# Fitting a nanobody to a bacterial four helix bundle protein

The surface this nanobody covers is mostly helical, with tyrosine, leucine and threonine side chains set among charged ones. It belongs to a bacterial four helix bundle protein, which the binder meets with its three CDR loops and part of its framework.

Target: MEIVRIVYHLTKNWPREEMYGLTAQIRRAAVSIPANLAEGVGRGGPGEIGRFAQIALGSLYELDTLLYLGVELKYVPQTEVMPVRDRLTTLAKRISSFIRYQEDRK

Starting nanobody: QVQLVESGGGLVQAGDSLRLSCAASGLTSGIILMGWFRQAPGREREFVASITWRGGRTYGTDSVKGRFAISRDNAKNTMYLQMNSLKPEDTAVYYCAAWIVRGGRLPQKYWGQGTQVTVSS

Predicted complex (target, then binder):
Amino acid sequence: MEIVRIVYHLTKNWPREEMYGLTAQIRRAAVSIPANLAEGVGRGGPGEIGRFAQIALGSLYELDTLLYLGVELKYVPQTEVMPVRDRLTTLAKRISSFIRYQEDRK
Amino acid sequence: QVQLVESGGGLVQAGDSLRLSCAASGLTSGIILMGWFRQAPGREREFVASITWRGGRTYGTDSVKGRFAISRDNAKNTMYLQMNSLKPEDTAVYYCAAWIVRGGRLPQKYWGQGTQVTVSS
């Protein structure tokens, strides 16, 4: 949930014309990370947990890529994105390890 | 090794249409997003449009909305930019970019060589 709060804050003052464009896509990607992790756990079993964790990881990579576009479009300075990318790097490693753990249990 | 190869550029008249292609080759199973950027002489490179590889969600800047349409063919690892109602201000080198995940790291950006689009009045 922490990533979602940070992303909403980072995008709070982006151009209003982006509310249905890039801002919406970034926020959707951010929300999808915890939502898919929770969905996998709710369904149970290492196969479903692993599958939804892979979906969450894909959303994490999309979020990172879309934040880069925000920097390219000058909606946010790179210095404000760097701490988020550090958090995303750590989270990506945790999700990847979790997926491998679930794969080993199949 | 990842390579991005653009094609479809050329010289056209204002109001004409043109379709750009970008084919990704190499080990490309980890494509997250592909996009088009353009750079006119003496100007900074600017974002044009992007498409997510999974799900096919598109985003384009206001200056090209309604005129340009981005699409992809996952089987061919190819992205397209359909450019309609071209204007002289669309004149630029158009670059393909792809964000690709390899080895569990955050996505890395790859660039193509660029293809020239010239729109005469």

Every structure and effect described here is computed, and no binding has been measured. Numbering runs sequentially along each chain, not by an antibody scheme. Substitutions are always in the binder. Each variant is built on the baseline, the best design so far, and replaces it only by outranking it.

## Variant 1

Leu33→Tyr, Val101→Ile and Lys109→His together rank lower than the starting design. In CDR1, Tyr33 keeps target Thr65 and also reaches Leu66, while in CDR3, Ile101 stays against target Tyr61. His109 rests on target Tyr68 but gives up the lysine's salt bridge to Glu72. That may contribute, though binder Ile32 and Leu106 also lose some packing.

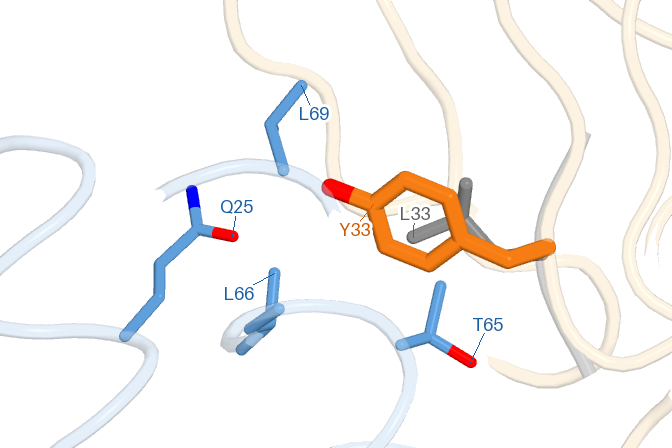
Leu33→Tyr near target Thr65 and Leu66, with the old side chain gray, the new one orange and target residues blue. Throughout, dashed lines are the polar contacts of just the one model drawn; the text follows the consensus of the predictions, so the two can differ.

## Variant 2

Arg57→Lys in CDR2 leaves the ranking about level. The arginine sits near the like charge of target Arg28, whereas the lysine lies against Gln25. Binder Tyr59 trades its hydrogen bond to target Glu18 for one to Gln25, and binder Thr58 loses its backbone bond there, so gains and losses may cancel.

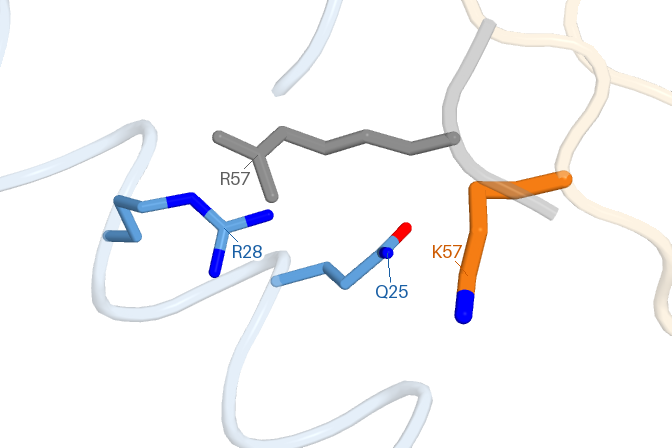
Arg57→Lys beside target Gln25 and Arg28.

## Variant 3

Thr52→Asn makes no appreciable difference to predicted binding. This CDR2 position goes from packing against target Glu62 to hydrogen bonding with it. An amide suits a carboxylate, but the bond may only repay the cost of displacing water.

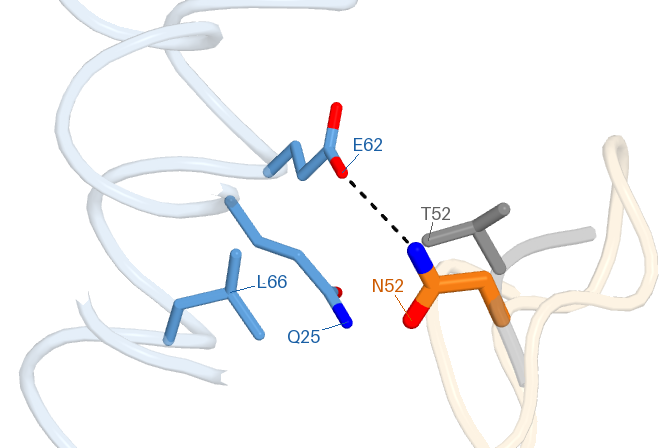
Thr52→Asn with target Gln25, Glu62 and Leu66.

## Variant 4

With Ser50→Gln, Tyr59→Phe and Leu106→Ile, the modelled interaction gets weaker. No reliable placement emerges, so only the old contacts offer clues. Ser50 just grazes target Leu69, Tyr59 bonds to target Glu18 through a hydroxyl that phenylalanine lacks, and Leu106 nestles among target Tyr61, Asp64, Arg85 and Thr89. Any of the changes could be responsible.

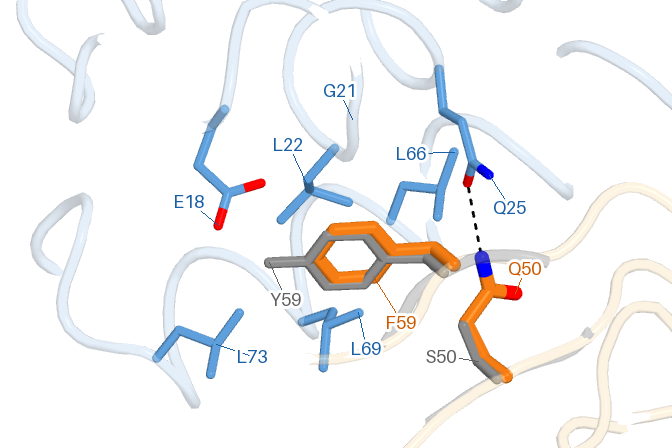
Tyr59→Phe and Ser50→Gln near target Glu18, Leu22 and Leu69.

## Variant 5

Ile32→Tyr, Tyr59→Phe and Arg105→Lys score below the baseline. Tyr32 keeps target Tyr61 but loses Glu62, and position 105 remains marginal. Phe59 retains target Leu22 but no longer meets Glu18, and binder Thr58 loses its backbone bond to target Gln25. Both variants carrying Phe59 rank lower, which hints that the hydroxyl helps without isolating it.

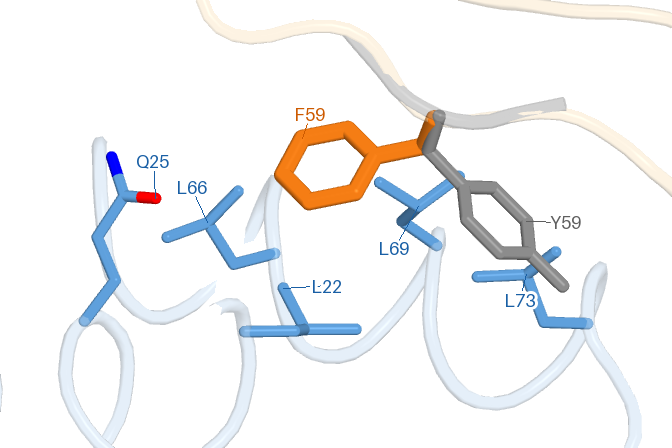
Tyr59→Phe near target Leu22 and Gln25, with the old binder superimposed on the new pose.

## Variant 6

Pro107→Leu is predicted to impair binding severely. The CDR3 proline sits against target Tyr61 and Asp64, and with leucine the model cannot settle on a complex. Proline is compact and restricts the backbone, so it probably both fits this spot and holds the loop in shape.

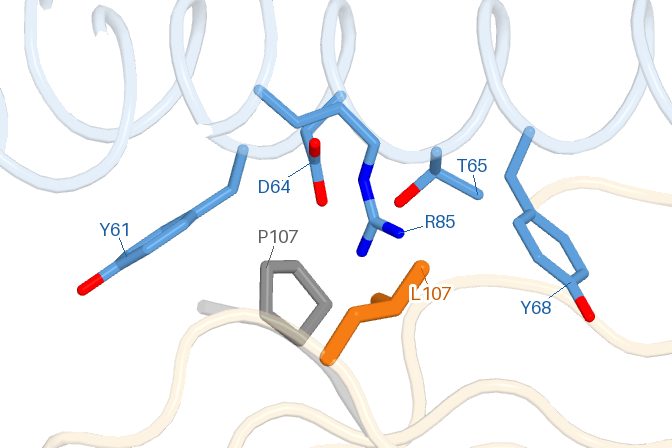
Pro107→Leu facing target Tyr61, Asp64 and Thr65.

## Variant 7

Arg57→Asp scores on a par with the baseline. Reversing the charge turns the repulsion from target Arg28 into a salt bridge, but brings the aspartate close to target Glu62. With opposite charges nearby, either sign seems to meet both attraction and repulsion.

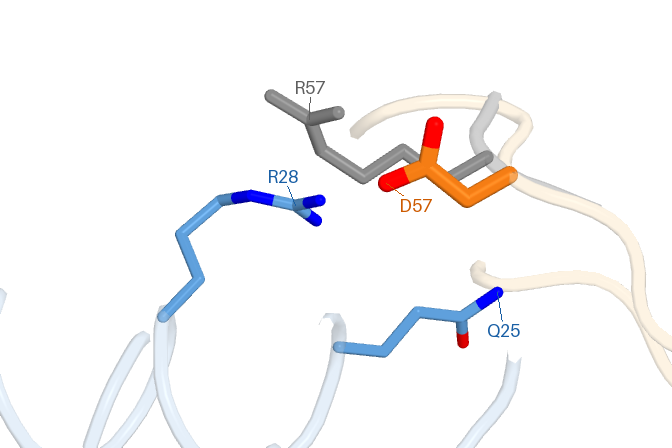
Arg57→Asp next to target Gln25 and Arg28.

## Variant 8

Combining Ile32→Met, Leu33→Lys and Arg105→Lys is predicted to diminish binding sharply. The original CDR1 pair covers target Tyr61, Glu62 and Thr65, while Arg105 only brushes Tyr61. Replacing both branched side chains with flexible ones may loosen that patch, but the variant's pose is too uncertain to tell.

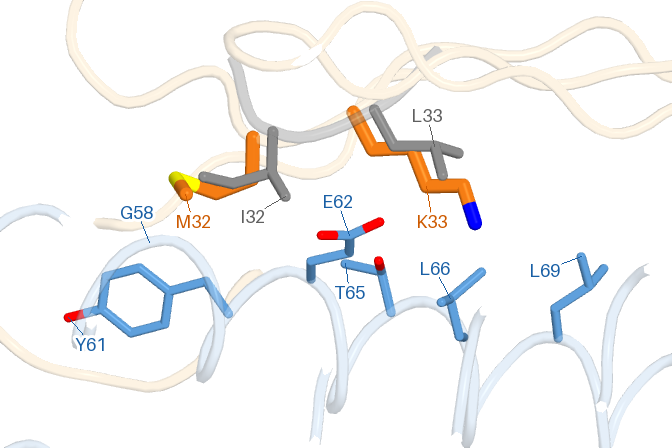
Ile32→Met and Leu33→Lys near target Tyr61, Glu62 and Thr65.

## Variant 9

The variant with Ile32→Ser, Arg57→Thr and Pro107→Val ranks lower. Its docking is unresolved. Serine removes most of the hydrophobic bulk facing target Tyr61, and valine lacks the proline's ring. Since position 57 has tolerated other changes, those two are the likelier causes.

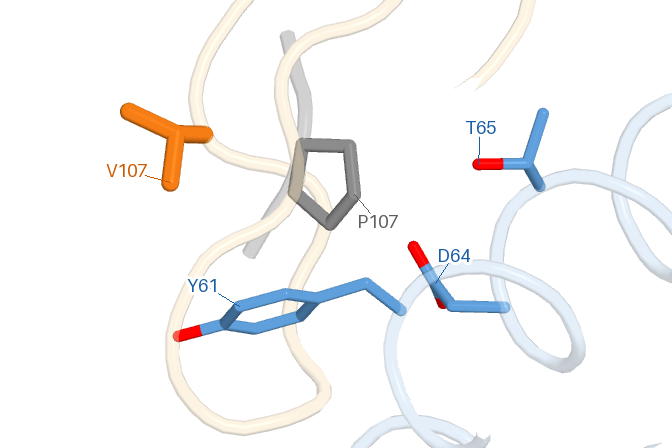
Pro107→Val near target Tyr61, Asp64 and Thr65, with the variant overlaid on the earlier design's pose.

## Variant 10

Arg57→Lys, Thr58→Leu and Trp99→Phe are together predicted to improve binding, and all are carried forward. Lys57 takes over the backbone hydrogen bond to target Gln25, while Leu58 lays a larger hydrophobic side chain across Gly21, Leu22 and Gln25. In CDR3, Phe99 keeps target Thr65 and exchanges Leu69 for Tyr68.

Binder Trp53 gains contacts with target Gly58 and Glu62, whereas binder Tyr59 loses Glu18 and Leu22. Lys57 alone was neutral, so the gain presumably needs at least one of its companions.

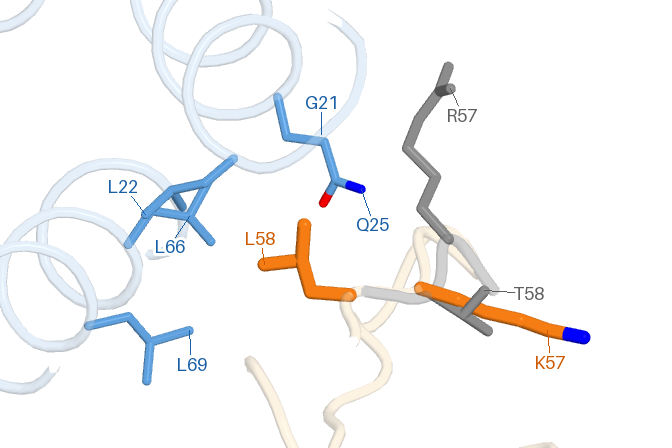
Thr58→Leu and Arg57→Lys at target Gly21, Leu22 and Gln25, with the old binder superimposed on the new pose.

## Variant 11

Ile32→Ser, Thr52→Asn and Arg54→Tyr fall far below the new baseline. No dependable pose is found. Although close to target Arg28, binder Arg54 offers a hydrogen bond to target Ser59 and a salt bridge to Glu62, and tyrosine cannot replace its charge. Shrinking Ile32 may add to the cost, while Asn52 was harmless on the starting design.

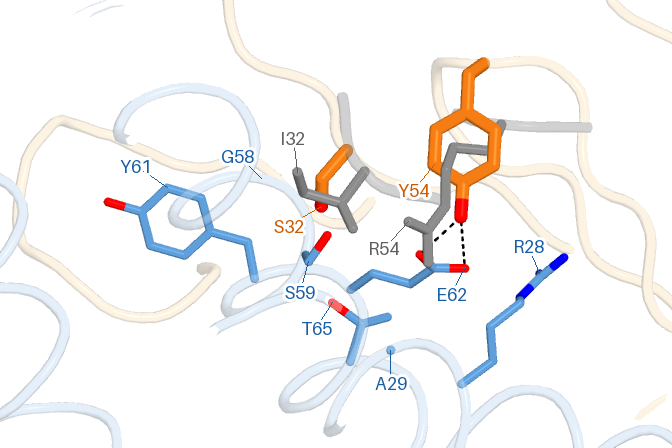
Arg54→Tyr and Ile32→Ser near target Arg28, Ser59, Tyr61 and Glu62.

## Variant 12

Leu33→Arg is predicted to boost binding and joins the baseline. Where leucine simply rests on target Thr65, arginine hydrogen bonds to it, forms a salt bridge with Glu62 and contacts Leu69. A long side chain with a polar tip appears well matched to this mixed patch. Binder Ile32 also shifts from target Glu62 to Thr65, and framework Phe37 meets target Tyr68.

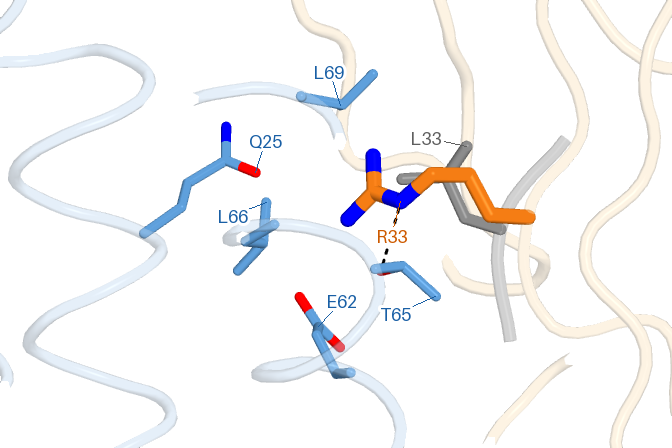
Leu33→Arg among target Glu62, Thr65 and Leu69.

## Variant 13

The modelled interaction gets much weaker with Arg33→Lys, Phe99→Val and Leu106→Asp. The binder has no clear placement, and each change has a plausible cost. Lysine has fewer hydrogen bond donors than arginine, and valine removes the ring lying on target Thr65 and Tyr68. Aspartate puts a negative charge beside target Asp64, where leucine also contacts Arg85, Leu88 and Thr89.

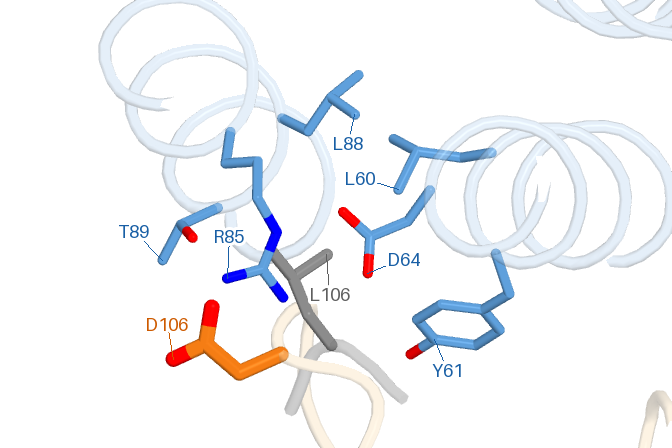
Leu106→Asp near target Asp64, Arg85, Leu88 and Thr89, with the variant overlaid on the earlier design's pose.

## Variant 14

Ile32→His, Arg33→Met and Pro107→Tyr rank far lower. His32 keeps target Tyr61 but loses Thr65. Met33 lies on target Thr65 and Leu69 without arginine's salt bridge or hydrogen bond. Tyr107 reaches target Tyr68 and Arg85 but leaves Tyr61, and its wider reach evidently fails to offset the combined changes.

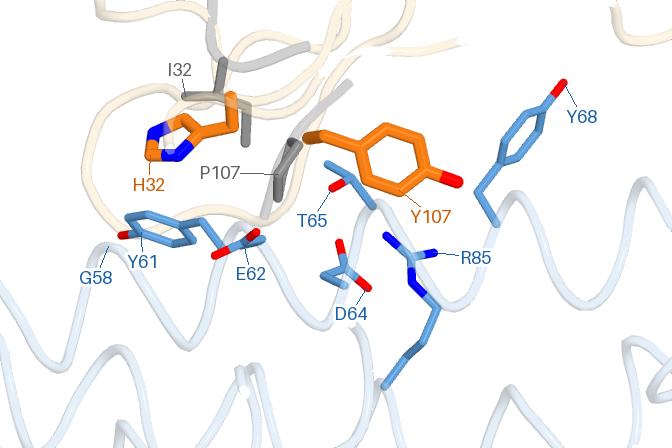
Pro107→Tyr and Ile32→His with target Tyr61, Asp64, Thr65, Tyr68 and Arg85.

## Variant 15

Leu58→Asp, Phe99→Leu and Gly104→Trp are predicted to impair binding heavily. The arrangement of the complex becomes uncertain. Aspartate is a poor chemical match for target Gly21 and Leu22, and position 99 loses its aromatic ring. Tryptophan may also crowd CDR3, where glycine only skims target Tyr61 and Ala92. These effects cannot be separated.

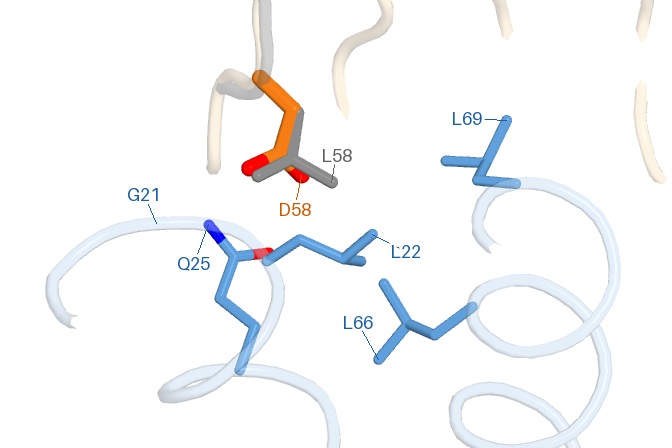
Leu58→Asp near target Gly21, Leu22 and Gln25, with the variant overlaid on the earlier design's pose.

## Variant 16

Thr52→Leu, Gly55→Lys and Arg102→Glu score above the baseline and are all kept. Leu52 settles against target Glu62, which the threonine by now scarcely reaches. Positions 55 and 102 make no consistent target contact before or after.

Binder Arg33 loses its salt bridge and its contact with target Leu69, packing instead against Thr65 and Leu66, while binder Lys57 swaps its backbone bond to target Gln25 for packing. A closer fit is one possible explanation, but the contacts do not establish which substitution helps.

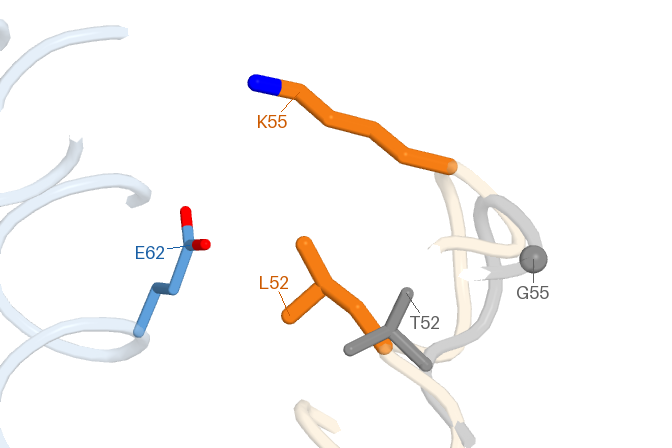
Thr52→Leu and Gly55→Lys with target Glu62.

## Variant 17

Arg105→Glu leaves predicted binding essentially unchanged, so the baseline stands. Either side chain only brushes target Tyr61, which probably explains why reversing this CDR3 charge matters so little.

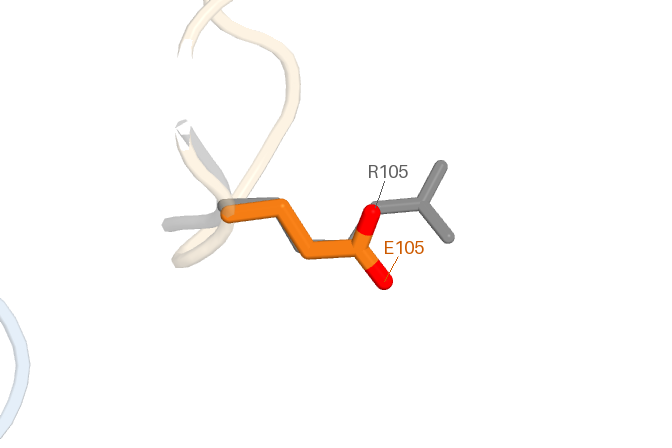
Arg105→Glu, with no target residue near enough to be drawn.

## The final design

Variant 16 is the overall best, ranking far higher than the start with a confidently predicted interface. It carries Leu33→Arg, Thr52→Leu, Gly55→Lys, Arg57→Lys, Thr58→Leu, Trp99→Phe and Arg102→Glu.

Final sequence: QVQLVESGGGLVQAGDSLRLSCAASGLTSGIIRMGWFRQAPGREREFVASILWRKGKLYGTDSVKGRFAISRDNAKNTMYLQMNSLKPEDTAVYYCAAFIVEGGRLPQKYWGQGTQVTVSS

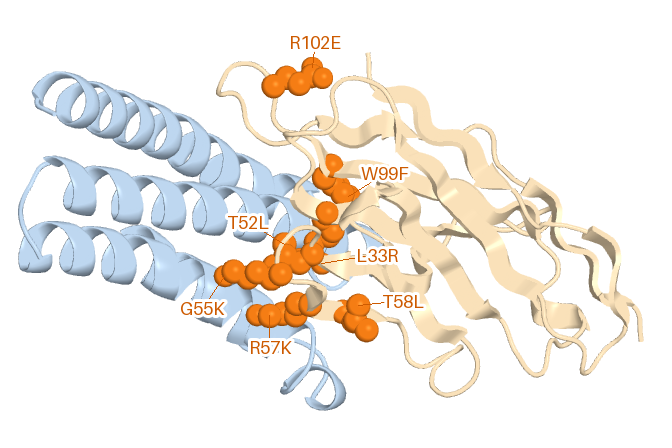
The final complex, with the target pale blue, the binder pale orange and side chains that differ from the start as orange spheres.

## What this target wants from a binder

The predictions favor hydrophobic cover along target Tyr61, Thr65 and Tyr68, supplied by binder Ile32, Val101, Pro107 and an aromatic ring at 99. Binder Leu106 extends that cover to target Leu88 and Thr89. At binder position 33 they favor arginine, whose hydrogen bond to target Thr65 persists even when its salt bridge does not.

In CDR2, the favored design has Leu52 against target Glu62, Leu58 beside Gln25, and Tyr59 bonded to Glu18 and resting on Leu22. The framework contributes too: binder Phe37 and Phe47 cover target Tyr68, Leu69 and Leu73, while binder Glu44 and Arg45 pair with target Lys74 and Glu72, respectively.

The clearest change to avoid is Pro107→Leu. Replacing Ile32, putting aspartate at 58 or 106, and removing the ring at 99 also look unfavorable, though these appear only in combinations. Charge reversals at binder positions 57 and 105 offer little predicted benefit.